# Editing a nanobody against ribosomal protein S25

The target is 30S ribosomal protein S25 from the TACK group, or possibly one domain of it.

Target sequence: MSEKQKEKIVRSVEVTQEMLNEMKKALKRAKVVTPQSIAESYGIKVSVAKRILRELEKEGVVIYVNGNSKLKIYKGVES

Starting nanobody: QVQLVESGGGSVQAGGSLRLSCAASGNTSSIKAMGWFRQGPGKEREGVASISLISGTAYYTDSVKGRFTISQDNAKNTIYLQMNSLKPEDTAMYFCAGAKIVSFGRLEVDAYDYWGRGTQVTVSS

Predicted complex (target, then binder):
């Protein structure tokens, strides 16, 4: 994730750097990841979870597995 | 409806060890973090250790670092507290706690949603 993108996520949606670091650690080993599951686990909006997952996919932390335009399902790269 | 049940408390001499267990039952999928708190005689309940059930990251209060280890067994919905090098000041009722969202190392009582009934730990000199 770029420096600007990390700062934008943290500032706009109450996602702290601690939360982001925790998410990366947990998600890289997760067998199934969805925006809803992230939103529930970390107490954030689903729209924020979608943005985070898109960025983590770009970074190679998670891999797209299946889905459609409304819902994308990922897994962790080390899963 | 979540139920947390502690076990493993007891009496030991200073320098000894104990291992506490906390088993979660009911709607355990709602629990994202768990921790251990303690309350000594005439003292406020204080956080001891916590663990993210998602990442496995553990956090500790300063007075127990290097002596206590929190761990988890996700297959059994159970966390543990291995307490080594026990001191008389560790004497307290120990409570298991659970949180609906990841607490990020928070050891404040208000960060936790579910509570066990506690198990007594007594360390004699």

Every structure and every effect on binding described here is computed, and none has been measured.

## Step 1: I54W

The binder's Ile54, in CDR2, rests against target residues Ala26, Ser41 and Tyr42. What does I54W do to affinity?

Prediction: It reduces it.

The variant has no reliably modelled position on the target. Tryptophan is probably too bulky for this patch of helical surface, and Ile54 stays.

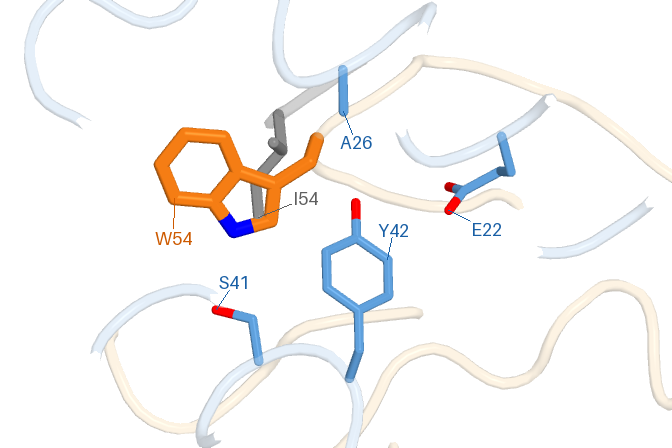
I54W with the old side chain in gray, the new one in orange, and target Glu22, Ala26, Ser41 and Tyr42 in blue. In every panel, a dashed line is a polar contact in that particular model; only those that persist from model to model count as bonds in the text.

## Step 2: S55K

Next in CDR2, Ser55 hydrogen-bonds to the target's Glu22 and touches its Lys25 and Ala26. True or false: would S55K outperform the starting design?

Prediction: False, it would underperform.

No convincing complex emerges. Lysine could in principle pair with Glu22, but it may lack room here, or be repelled by Lys25. The replacement is dropped.

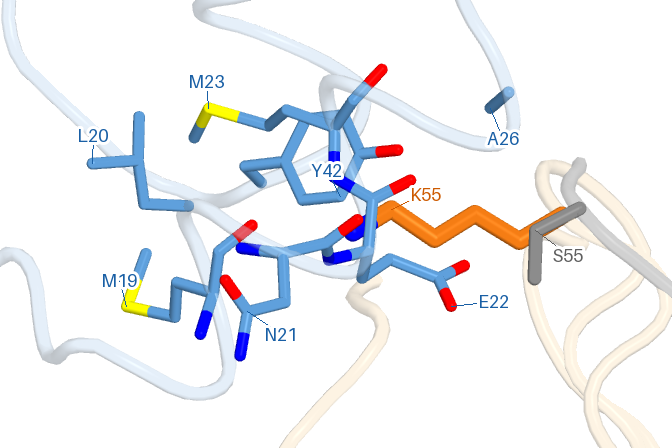
S55K laid onto the earlier design's pose, with target Met19, Leu20, Asn21, Glu22, Met23, Ala26 and Tyr42.

## Step 3: T57S

Thr57, also in CDR2, hydrogen-bonds to target Lys25. Is T57S something I'd regret ordering?

Prediction: Not really; binding is about the same.

Ser57 keeps that bond and adds one to target Glu22. The shared hydroxyl seems to matter more than threonine's methyl group. With no gain, Thr57 stays.

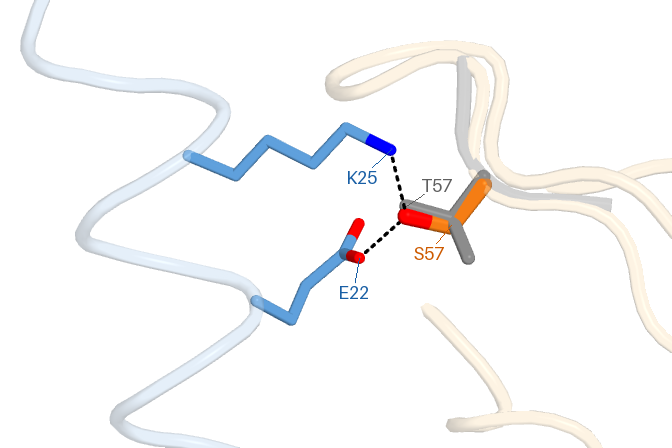
T57S with target Glu22 and Lys25.

## Step 4: K32Q

In CDR1, Lys32 lies against target Ser41. What is the impact of K32Q on binding strength?

Prediction: It decreases.

The binder's placement becomes uncertain. Glutamine is shorter and uncharged, so lysine's reach or its charge may be useful, though this step cannot separate the two. Lys32 is retained.

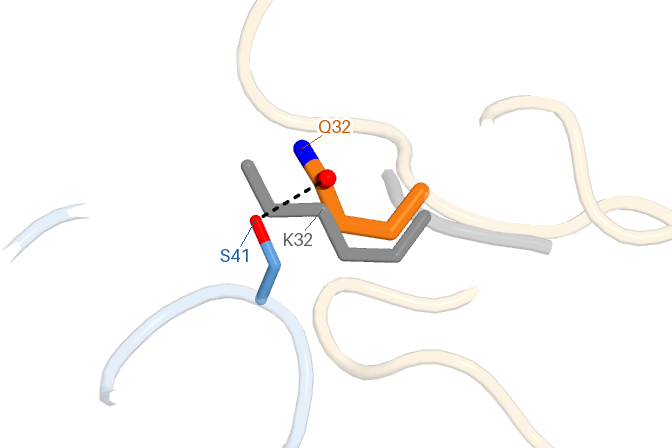
K32Q with target Ser41.

## Step 5: Y59H

Tyr59 of CDR2 only grazes target Glu22. Is Y59H a neutral change as far as binding goes?

Prediction: Yes, roughly neutral.

His59 makes no lasting contact, while the binder's Ile101, in CDR3, shifts from target Tyr42 to Ser41 and Gly43. The tyrosine apparently contributes little. The starting design remains the best so far.

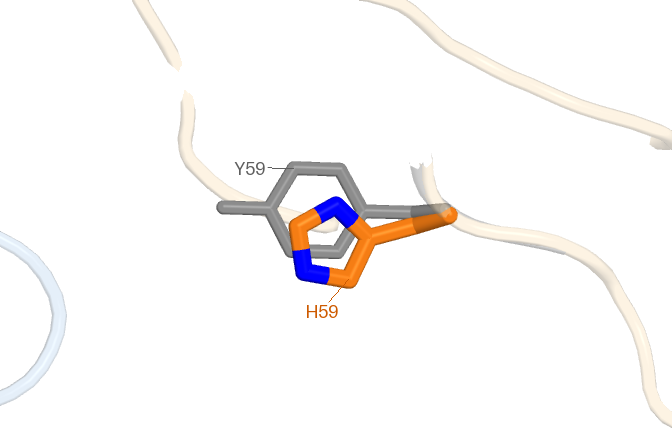
Y59H with the old binder laid onto the new pose and no target residue close enough to draw.

## Step 6: Y59E

The same Tyr59, at the fringe of target Glu22, now becomes glutamate. With Y59E, does the binder become less sticky?

Prediction: No, it becomes stickier.

Glu59 has no steady partner on the target. In CDR3, Ile101 gains target Ser41 and Gly43, while Phe104 leaves target Glu22 and Tyr42 and picks up Thr16. Ile101 gains the same contacts in step 5 without benefit, so those alone are an unlikely cause. An indirect effect of charge is possible, but the contacts do not settle it. Y59E is carried forward.

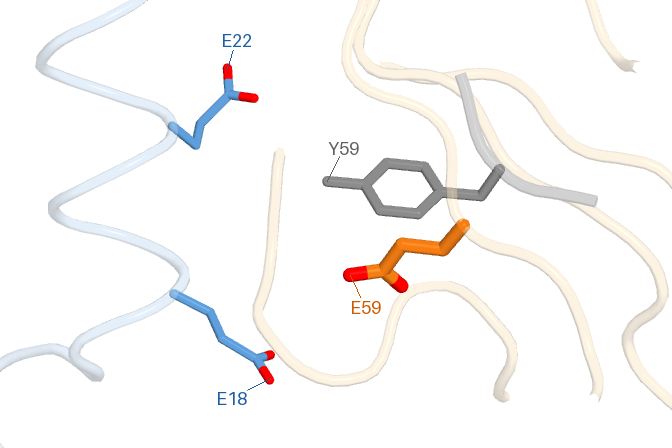
Y59E with target Glu18 and Glu22.

## Step 7: I54H

The binder's Ile54 still sits against target Ala26, Ser41 and Tyr42. What does I54H do to affinity?

Prediction: It reduces it sharply.

As with tryptophan, no dependable binding mode is found. Both replacements bring a flat ring with a polar nitrogen, which suggests that this patch prefers a compact aliphatic side chain. Ile54 stays.

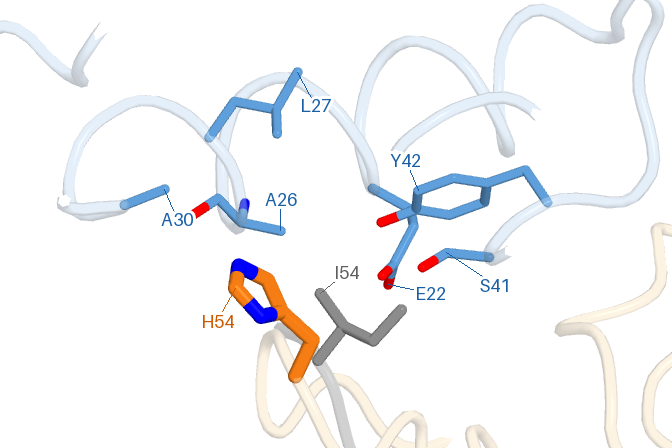
I54H laid onto the earlier design's pose, with target Glu22, Ala26, Leu27, Ala30, Ser41 and Tyr42.

## Step 8: V102I

Val102 in CDR3 touches target Glu22 and Tyr42, and its backbone hydrogen-bonds to that of target Ser41. True or false: would V102I beat the best design so far?

Prediction: False, it would bind less well.

Ile102 preserves these contacts, but the binder's Ile54 loses target Tyr42 and its Ile101 loses target Ser41. The extra carbon may nudge neighbors away from an already snug surface. Val102 is kept.

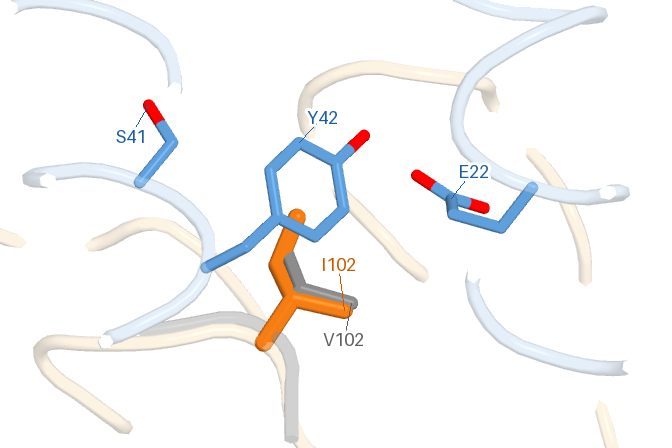
V102I with target Glu22, Ser41 and Tyr42.

## Step 9: S103L

Ser103, next along CDR3, has no consistent contact with the target. Would I regret ordering S103L?

Prediction: Probably; binding gets much worse.

The variant cannot be placed with confidence, and no direct contact of the serine explains why. A small polar residue may support the loop's shape, or leucine may simply not fit. Ser103 remains.

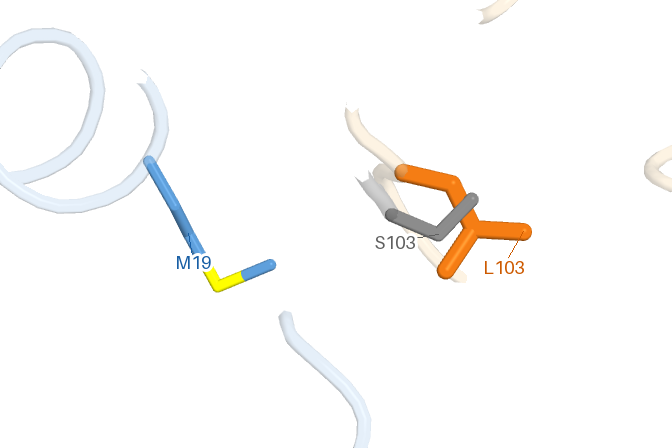
S103L with target Met19.

## Step 10: S55G

Back in CDR2, Ser55 bonds to target Glu22 and leans on Lys25 and Ala26. How does S55G affect binding strength?

Prediction: It increases.

Gly55 hydrogen-bonds to Glu22 through its backbone. The binder's Thr57 now presses against that glutamate too, bonding through both backbone and side chain, although Ile54 loses touch with target Ser41. Glycine's small size and flexibility probably let the loop wrap more closely around the carboxylate. S55G joins Y59E in the best design so far.

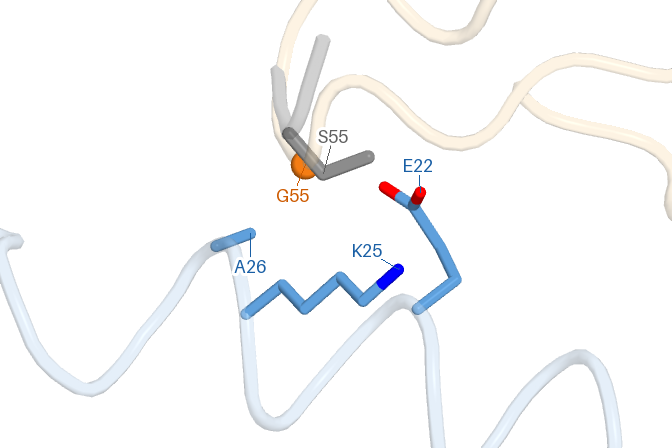
S55G with target Glu22, Lys25 and Ala26.

## Step 11: G55T

The binder's new Gly55 meets target Glu22 through a backbone hydrogen bond. Is G55T a neutral change?

Prediction: No, it is highly detrimental.

The modelled complex loses its defined arrangement. A branched side chain likely crowds the turn or restricts its backbone. That fits the whole series here, with glycine ahead of serine and both larger residues faring poorly. Gly55 stays.

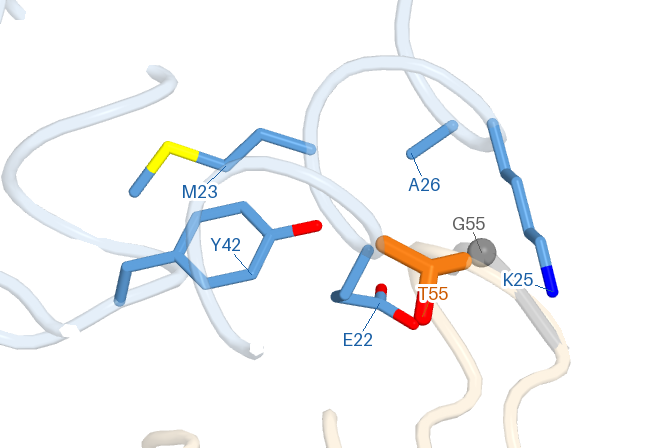
G55T laid onto the earlier design's pose, with target Glu22, Met23, Lys25, Ala26 and Tyr42.

## Step 12: S52H

Ser52 of CDR2 also hydrogen-bonds to target Glu22. Does S52H make the binder less sticky?

Prediction: Yes, far less sticky.

No trustworthy pose results. Histidine can donate a hydrogen bond, but its ring probably cannot fit where the small hydroxyl sits. Ser52 is kept.

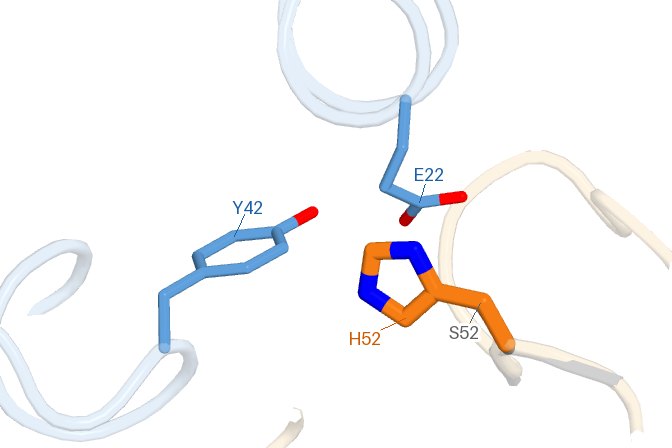
S52H laid onto the earlier design's pose, with target Glu22 and Tyr42.

## Step 13: T57K

The binder's Thr57 lies against target Glu22, with backbone and side-chain hydrogen bonds to it. What does T57K do to affinity?

Prediction: It lowers it greatly.

The binder no longer finds a clear position. Given that serine is tolerated in step 3, a short hydroxyl side chain seems to suit this spot better than a long cation, which would also sit near target Lys25. Thr57 remains.

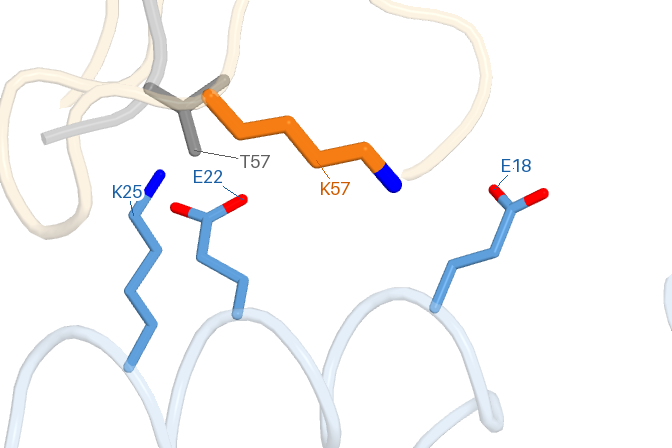
T57K with target Glu18, Glu22 and Lys25.

## Step 14: F104R

In the best design so far, Phe104 of CDR3 rests on target Met19. True or false: would F104R outperform that design?

Prediction: True, it would.

Arg104 keeps Met19, lies along target Val13 and Thr16, and hydrogen-bonds to the Val13 backbone. In CDR2, Ser52 gains packing against target Glu22, and Thr57 against target Lys25. Arginine's long stem plausibly stands in for the ring while its polar tip reaches a backbone oxygen. F104R is carried forward.

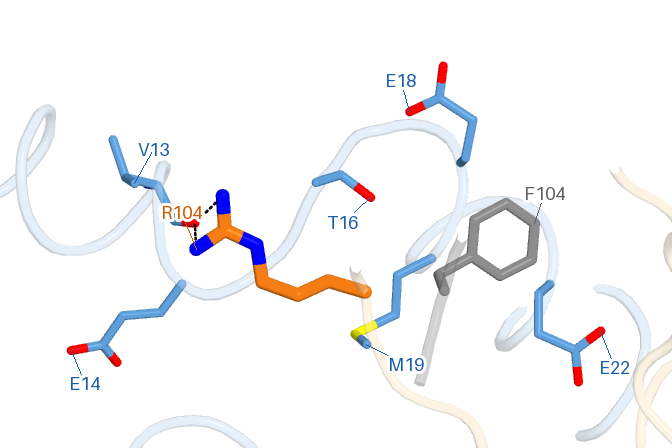
F104R with target Val13, Glu14, Thr16, Glu18, Met19 and Glu22.

## Step 15: R106K

Arg106 in CDR3 just brushes target Glu22. Is R106K an order I'd regret?

Prediction: Probably; binding gets worse.

Lys106 makes no stable contact, and the binder's Thr57 loses its packing against target Lys25. The charge is unchanged, so arginine's reach or shape may matter, though so faint a contact explains little. Arg106 stays.

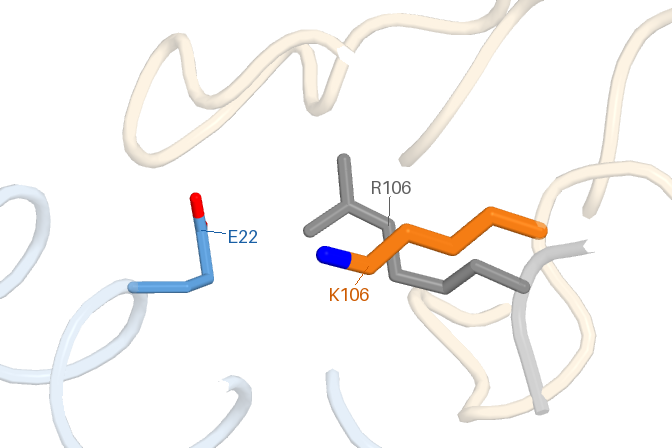
R106K with target Glu22.

## Step 16: A33D

Ala33 in CDR1 has no regular contact with the target. What impact does A33D have on binding strength?

Prediction: It decreases steeply.

The pose becomes unreliable, for reasons the contacts do not reveal. This position often lies near the other binding loops, where a partly buried charge could disturb their arrangement. Ala33 is retained.

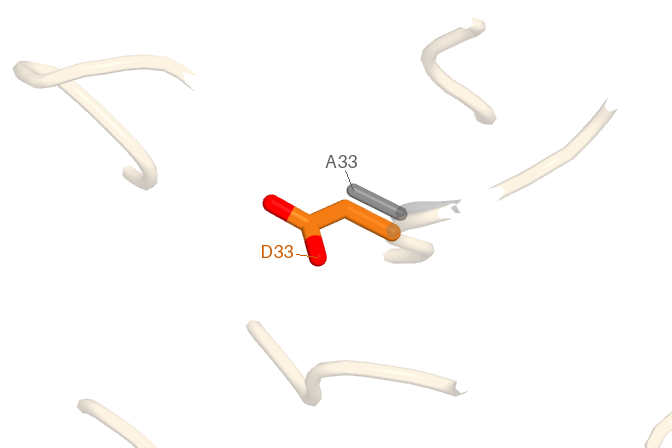
A33D, with no target residue close enough to draw.

## Step 17: V109T

Val109 in CDR3 makes no sustained contact with the target. Is V109T neutral for binding?

Prediction: Yes, essentially neutral.

Thr109 also stays out of the interface. It has nearly valine's shape, which probably leaves the loop undisturbed. The replacement is not adopted.

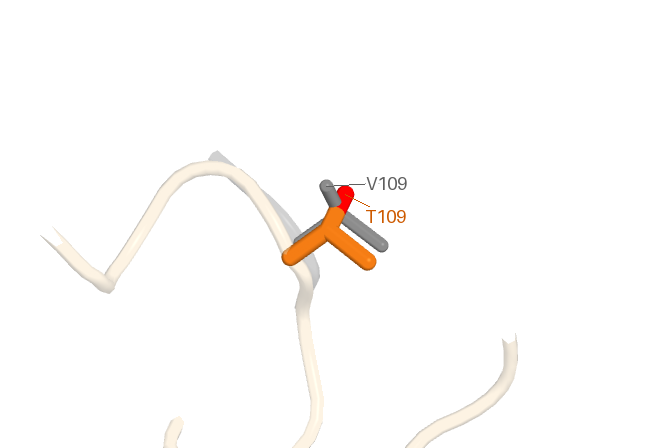
V109T, with no target residue near enough to show.

## The resulting design

The best design overall is Y59E+S55G+F104R, reached in step 14. It is predicted to bind far better than the starting nanobody, and its interface is modelled with confidence.

Final sequence: QVQLVESGGGSVQAGGSLRLSCAASGNTSSIKAMGWFRQGPGKEREGVASISLIGGTAEYTDSVKGRFTISQDNAKNTIYLQMNSLKPEDTAMYFCAGAKIVSRGRLEVDAYDYWGRGTQVTVSS

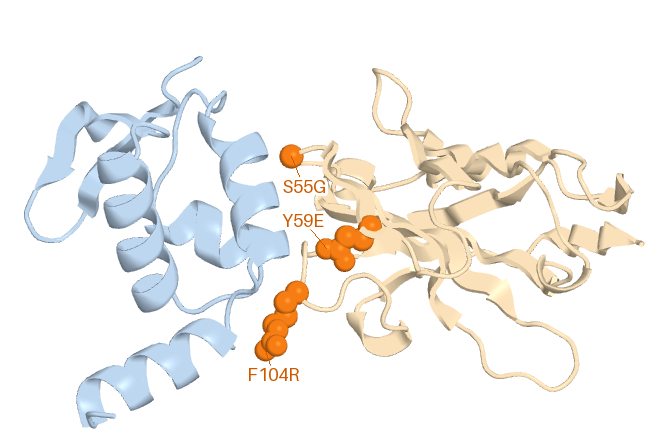
The whole final complex, with the target in pale blue, the binder in pale orange and the side chains that differ from the start as orange spheres.

## What this target wants from a binder

The predictions favor a CDR2 that closes around target Glu22 with small residues: a hydroxyl at Ser52, a bare backbone at Gly55, and both hydroxyl and backbone at Thr57. Lysine at binder position 55 or 57 weakens predicted binding despite the nearby negative charge, as do histidine at 52 and threonine at 55.

Around target Tyr42, they favor aliphatic side chains of the existing size. The binder's Ile54 also covers target Ala26, its Ile101 reaches target Ser41 and Gly43, and its Val102 pairs backbones with Ser41. Rings at 54 are best avoided, as is even one more carbon at 102.

At binder position 104, arginine is preferred to phenylalanine, apparently because it both packs along target Val13, Thr16 and Met19 and bonds to the target's backbone.

Positions with little or no contact count too. The predictions favor glutamate at binder position 59 and keeping the binder's Lys32, Ala33, Ser103 and Arg106, with an acid at 33 and a leucine at 103 especially costly.